Substitutions in a nanobody against a PaaI family thioesterase

The target is a PaaI family thioesterase.

Target sequence: MGIRILEATPDRVTCEWDVSDKHHQSYGIVHGGVHSGVVETIASLGAALAARPRRVVGLENSTSFIRAIRTGRLHAEALPITRGRTTQVWEASIRDEHEHLVALGRVRLLCLDAERPLG

Starting nanobody sequence: QVQLQESGGGLVQAGGSLRLSCAASGRTSDVLQMGWFRQAPGKEREFVATILTFNDRTYYTDSVKGRFTISRDNAKNTVYLQMNSLKPDDTAVYYCAAALNVRLDDLSPSDIAYWGQGTQVTVSS

The predicted pose of the binder on its target:
């Protein structure tokens, strides 16, 4: 599933993608894992841009699935809540083509030292 | 604008291990996702493993899960594929790949902006 990054800055990340058959897991509606995956991805990208050259890892992802969706294009936006030295919190929203809120998530991320290996 | 150079391929007995490396150079700051594909003779190039460059989140094709590990050294702009418990079916040319956008789970060749030249892995029985 491919997302298109439209804006990526330390202050805002936006993306969009088209709902496809691969996203439907139950009753013809998009699986919640798709939404939480997008929320974590754009929050992580924003946090990493803000923490450059350090990388980030997700600590918590709390995503609420508000509206079932079957078809169409979805838009997501991530905005920072806090950008601390060690941790950041970002909030991301997913909306349909009519701007109805589909999902809302909050992600807490750990900022790693620039030369610290993850593996 | 981005150059990818693979190394680490070779001949190995079934059950053995190899570690592939891919060094990226050029305008690497725009690369959001890197990975490995492979192509066996007479077959299409297929996705193996991928890593997001900003949070190191990884994804694998099912046939390599538990045996292969993708990792990245940010300071060296280098991606690795540790291949354990190799099987004759893993024989292929392995290609490093870089993308300028993000695809969760699988990658397809059409998502890739830059390819390496490939490194041969041959697993004998």
């Amino acid at each position: 599933m491919g997302i298109r990054i439209l804006e990526a800055t330390p202050d805002r990340v936006t993306c969009e993608w088209d709902v496809s058959d691969k996203h439907h897991q139950s009753y013809g509606i998009v699986h919640g894992g798709v939404h939480s995956g997008v929320v974590e991805t754009i929050a992580s990208l924003g946090a990493a841009l803000a923490a450059r050259p350090r990388r980030v890892v997700g600590l918590e992802n709390s995503t609420s699935f508000i509206r079932a969706i079957r078809t169409g294009r979805l838009h997501a936006e991530a905005l920072p809540i806090t950008r601390g030295r060690t941790t950041q919190v970002w909030e991301a929203s997913i909306r349909d083509e009519h701007e109805h809120l589909v999902a809302l998530g909050r992600v807490r991320l750990l900022c790693l030292d620039a030369e610290r290996p993850l593996g | 604008q981005v150059q990818l150079q693979e190394s680490g391929g070779g001949l190995v007995q079934a059950g053995g291990s190899l570690r592939l490396s891919c060094a990226a150079s050029g305008r690497t700051s725009d690369v959001l996702q890197m990975g490995w594909f492979r192509q066996a003779p007479g077959k299409e190039r297929e996705f193996v493993a991928t890593i997001l460059t900003f949070n190191d989140r990884t994804y694998y094709t099912d046939s390599v899960k538990g045996r292969f590990t993708i990792s990245r050294d940010n300071a060296k702009n280098t991606v690795y594929l540790q291949m354990n418990s190799l099987k004759p079916d893993d024989t292929a040319v392995y290609y490093c790949a870089a993308a300028l956008n993000v695809r969760l789970d699988d990658l397809s060749p059409s998502d890739i902006a830059y390819w390496g030249q490939g490194t041969q892995v041959t697993v004998s029985s």

All structures and effects described here come from computation, and none has been measured.

What do the binder substitutions Leu32Phe in CDR1 and Leu100Lys in CDR3 do (numbering sequentially along each chain)?

Result: Predicted affinity increases. Leu32 only grazes target Ile5 and Leu45, whereas Phe32 packs against both and reaches target Ala8, suggesting that the ring fills a hydrophobic patch better. Lys100 gains a light touch on target Ile5, and some packing shifts elsewhere. Both substitutions are carried forward.

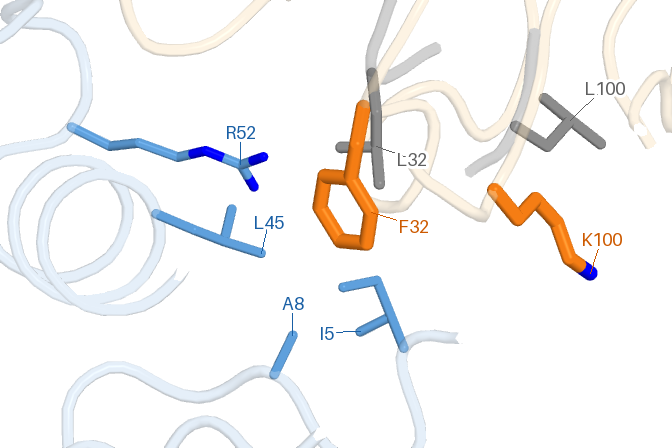
Leu32Phe and Leu100Lys, with old side chains gray, new ones orange, and target Ile5, Ala8, Leu45 and Arg52 blue. Dashes in these pictures mark polar contacts in a single prediction; the description keeps to bonds found in a majority of the models.

What follows from Asn55Ala in CDR2 with Lys100Leu?

Result: The pair is predicted to destabilize the complex relative to the best design so far, and is dropped. Asn55 brushes target Ser44, Val56 and Leu118, and Lys100 brushes target Ile5. Neither replacement holds a contact, so even these light touches may contribute.

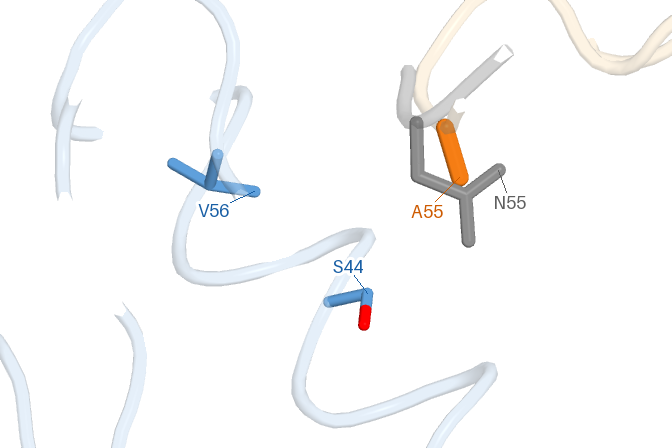
Asn55Ala with target Ser44 and Val56.

How does a variant with Asp56Thr, Val102Tyr and Leu104Ile fare?

Result: There is a large predicted loss, and the model cannot place the binder reliably. Threonine lacks the charge for Asp56's salt bridge to target Arg55. Val102 and Leu104 hydrogen-bond, backbone to backbone, with target Ile3 and Met1, a pairing that differently shaped side chains might disturb.

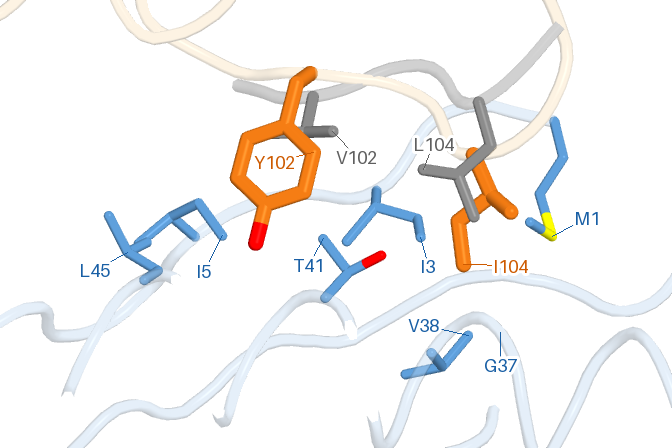
Val102Tyr and Leu104Ile with target Met1, Ile3, Ile5 and Thr41.

What about Ser29Asn, Arg57Leu and Val102Tyr?

Result: Predicted affinity decreases sharply, leaving no dependable structure. Beforehand, Ser29 has a backbone hydrogen bond with target Arg52, Arg57 has no lasting contact, and Val102 rests on target Ile5. Tyrosine may be too bulky at 102, though it is not tested alone.

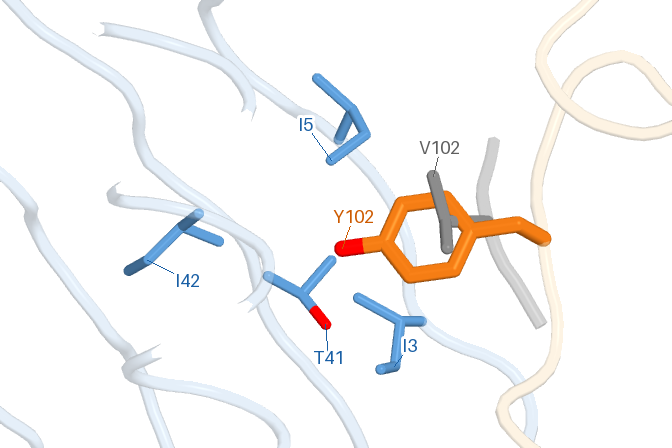
Val102Tyr with target Ile3, Ile5, Thr41 and Ile42.

What is the effect of Phe54Tyr, Asn101Tyr and Val102Tyr?

Result: They are expected to reduce affinity greatly, and the binder's position becomes uncertain. Phe54 lies against Thr41, Ser44 and Leu45 of a target helix, where an added hydroxyl may be hard to bury. Asn101 and Val102 sit along the target strand at Ile3 to Ile5, which two large rings could crowd.

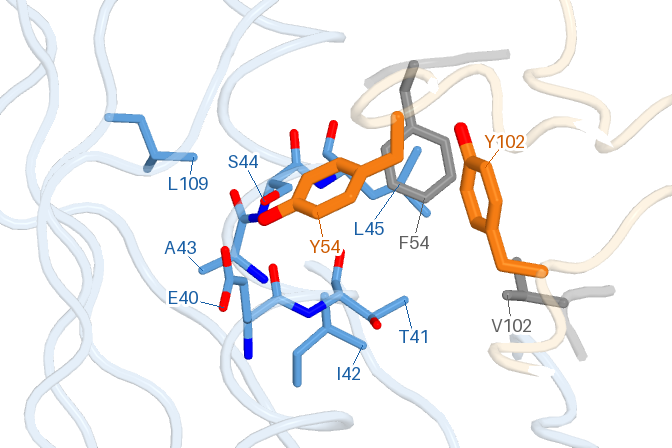
Phe54Tyr and Val102Tyr laid onto the earlier design's pose, with target Thr41, Ser44 and Leu45.

What happens with Asn101Tyr and Asp105Tyr?

Result: This variant is predicted to destabilize the complex strongly, with no trustworthy arrangement of the chains. Asn101 packs against target Arg4 and hydrogen-bonds to the target backbone at Ile5, while Asp105 bonds to it at Met1. Tyrosines probably cannot reproduce the geometry of these short polar side chains.

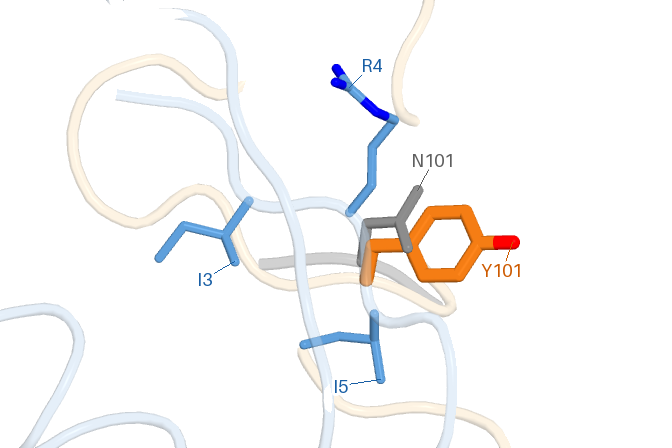
Asn101Tyr laid onto the earlier design's pose, with target Ile3, Arg4 and Ile5.

How do Ser29Trp, Leu104Val and Asp105Met compare with the best design so far?

Result: By the model, the variant is far less likely to bind, and its contacts cannot be assigned. Leu104 nestles against target Met1, Ile3 and Thr41, which the shorter valine may not reach. The hydrogen bonds from Ser29 and Asp105 to target Arg52 and Met1 may also be affected.

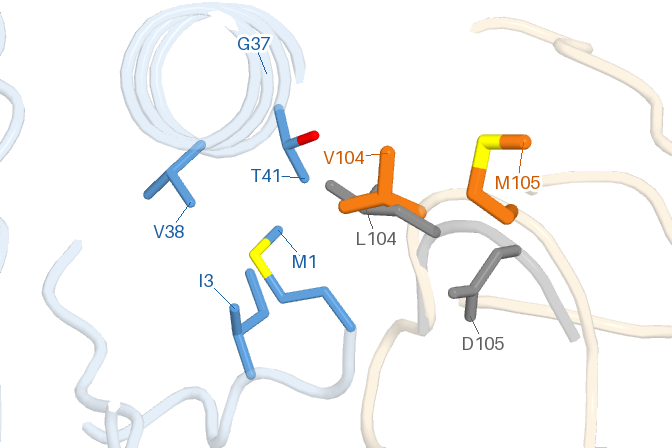
Leu104Val and Asp105Met with target Met1, Ile3 and Thr41.

What comes of Asn55Tyr, Asp56Thr and Val102Asp?

Result: The predicted loss is large, and no reliable pose emerges. The variant enlarges the lightly engaged Asn55, removes the charge that pairs with target Arg55, and puts a carboxylate where valine meets target Ile5. A charge against that nonpolar side chain is plausibly costly.

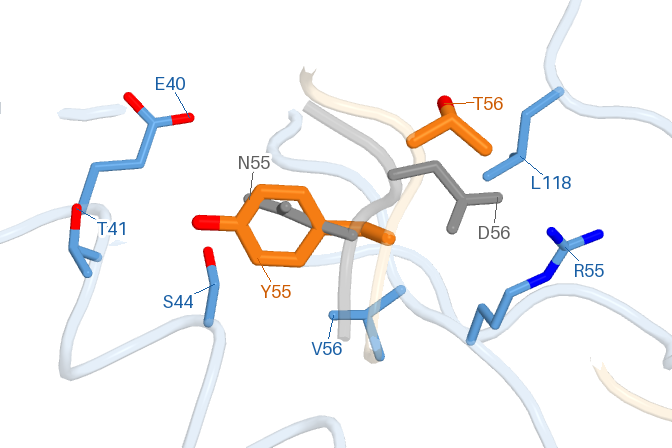
Asn55Tyr and Asp56Thr laid onto the earlier design's pose, with target Ser44, Arg55, Val56 and Leu118.

What do Arg57Leu, Asn101His and Asp105Asn change?

Result: Predicted affinity decreases. Position 57 has no stable contact either way, and His101 preserves both the packing against target Arg4 and the bond to target Ile5. Asn105 loses the hydrogen bond to target Met1, but this visible difference need not be the cause.

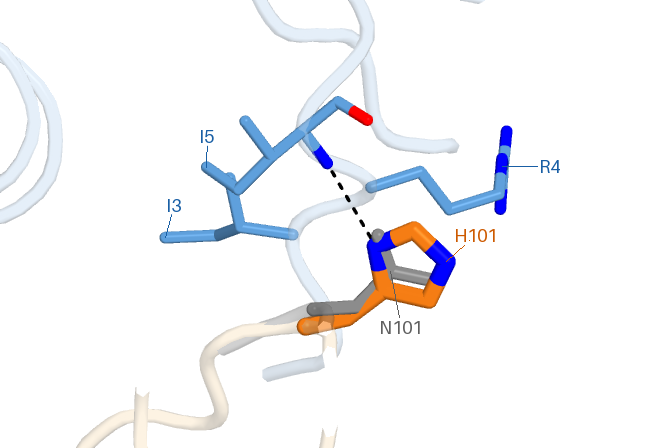
Asn101His with target Ile3, Arg4 and Ile5.

How does the complex respond to Phe54Gln, Arg103His and Leu104Gly?

Result: It is predicted to be greatly destabilized, and its structure is uncertain. Glutamine takes away the ring lying on the target helix, and glycine removes the side chain touching target Met1, Ile3 and Thr41. Lost hydrophobic packing is a likely explanation, although Arg103's contacts with target Met1 and Gly2 may suffer too.

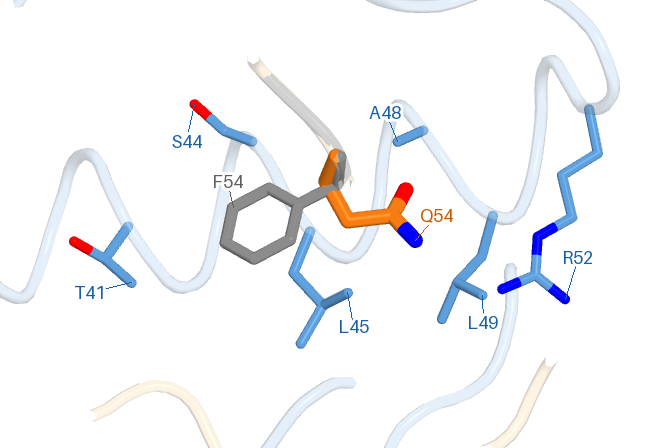
Phe54Gln laid onto the earlier design's pose, with target Thr41, Ser44 and Leu45.

What if Lys100Leu, Asn101Arg and Leu104Tyr are combined?

Result: A steep drop in affinity is expected, with no clear placement of the binder. Besides replacing the lysine that grazes target Ile5, the variant brings a positive charge near target Arg4 and a hydroxyl toward the nonpolar target Met1 and Ile3. Either could be unfavorable.

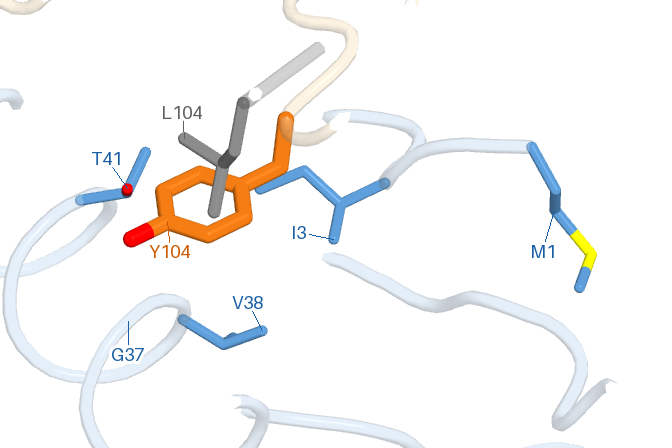
Leu104Tyr with target Met1, Ile3, Gly37, Val38 and Thr41.

What is the effect of Ser29Leu, Val102Ile and Leu104Phe?

Result: They are predicted to stabilize the complex, and all are carried forward. Leu29 trades a hydrogen bond for packing against target Arg52. Ile102 keeps the backbone bond to target Ile3 and now packs against it as well as target Ile5, while Phe104 retains leucine's contacts. Somewhat larger nonpolar side chains seem to fill the space better while preserving the backbone pairing.

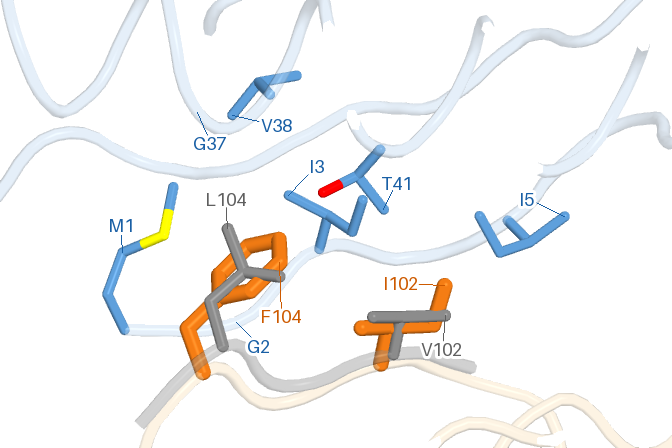
Leu104Phe and Val102Ile with target Met1, Ile3, Ile5 and Thr41.

How does a variant with Phe32Leu, Asn101Val and Arg103Ile fare?

Result: The model finds it far less likely to bind than the best design so far and gives no dependable pose. Leu32 gives up the ring that covers target Ile5, Ala8 and Leu45, and Val101 has no polar side chain to bond with the target backbone. Either may matter, as may replacing Arg103 against target Met1.

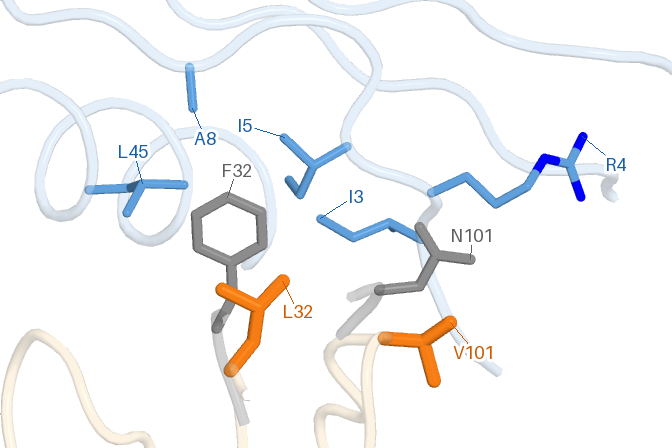
Phe32Leu and Asn101Val with target Arg4, Ile5, Ala8 and Leu45.

What about Lys100His, Ile102Arg and Arg103Leu?

Result: Predicted affinity decreases greatly, and the new contacts are unresolved. Lys100 only skims target Ile5 and Arg103 leans on target Met1, while Ile102 fits against target Ile3 and Ile5. A long, charged arginine in that hydrophobic spot is the likeliest difficulty.

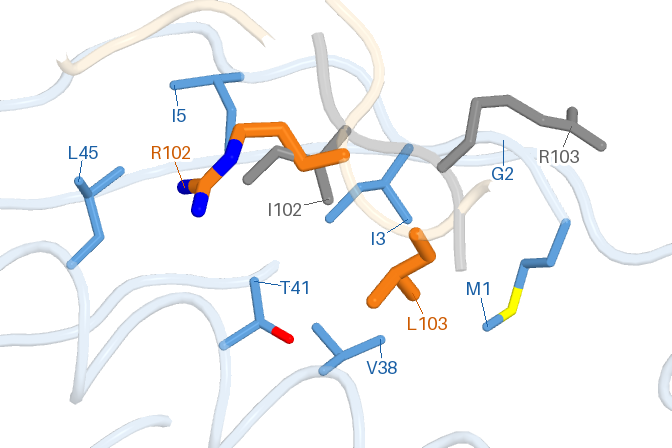
Ile102Arg and Arg103Leu with target Met1, Gly2, Ile3 and Ile5.

What happens with Phe32Val, Ile102Leu and Asp105Tyr?

Result: They bring a large predicted loss. Val32 keeps target Ile5 but loses target Ala8 and Leu45. Leu102 keeps its backbone bond to target Ile3 but no longer packs there, and Tyr105 exchanges the bond to target Met1 for contact with target Tyr27. The binder shifts, and its Asn74 loses a hydrogen bond to target Pro53, consistent with a poorer overall fit.

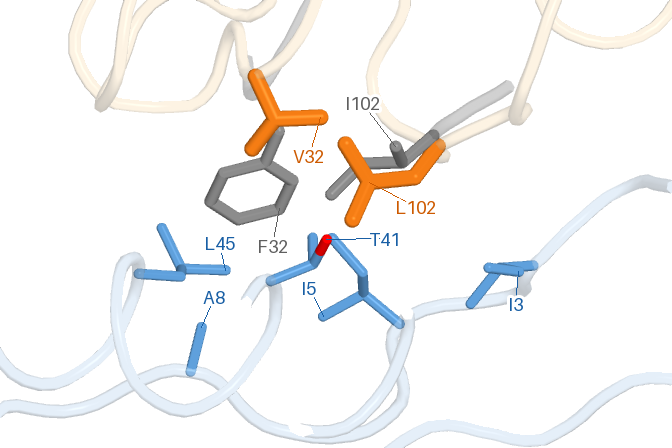
Ile102Leu and Phe32Val with target Ile3, Ile5, Ala8 and Leu45.

What do Leu52Phe in CDR2 and Asp105Gly and Ala113Asp in CDR3 do?

Result: They are expected to enhance affinity and are kept. Phe52 gains a faint contact with target Thr41, Gly105 gives up the hydrogen bond to target Met1, and position 113 has no persistent contact before or after. That bond appears dispensable here, but the contacts do not explain the gain.

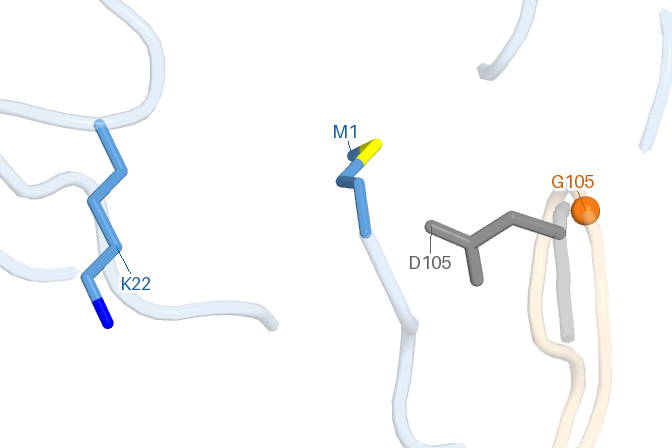
Asp105Gly with target Met1 and Lys22.

The best design overall combines Ser29Leu, Leu32Phe, Leu52Phe, Leu100Lys, Val102Ile, Leu104Phe, Asp105Gly and Ala113Asp. It shows a large predicted gain over the start, and its interface is modelled with confidence.

Final sequence: QVQLQESGGGLVQAGGSLRLSCAASGRTLDVFQMGWFRQAPGKEREFVATIFTFNDRTYYTDSVKGRFTISRDNAKNTVYLQMNSLKPDDTAVYYCAAAKNIRFGDLSPSDIDYWGQGTQVTVSS

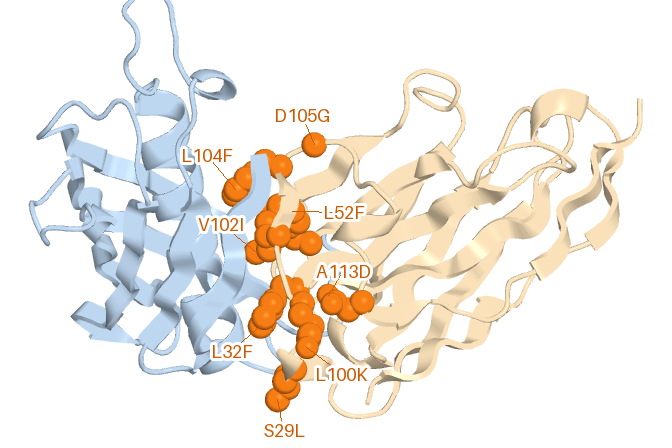
The whole final complex, with the target pale blue, the binder pale orange and side chains that differ from the start as orange spheres.

The predictions favor a binder whose CDR3 pairs with the target strand from Met1 to Ile5, through backbone bonds at binder positions 102 and 104. They favor a small polar asparagine at 101, isoleucine at 102 and phenylalanine at 104. Binder Phe32 and Phe54 supply nonpolar rings around target Leu45, and binder Leu29 and Arg103 pack against target Arg52 and Met1. Framework Arg72 and Asn74 add hydrogen bonds to target Arg55 and Pro53.

The predictions disfavor smaller side chains at binder position 32, polar groups at 54, replacing Asn101, and tyrosine, leucine or a charge at 102. At 104, glycine, valine, isoleucine and tyrosine all accompany large predicted losses. Because every variant carries several substitutions, these preferences are inferred from combinations, and none is established alone.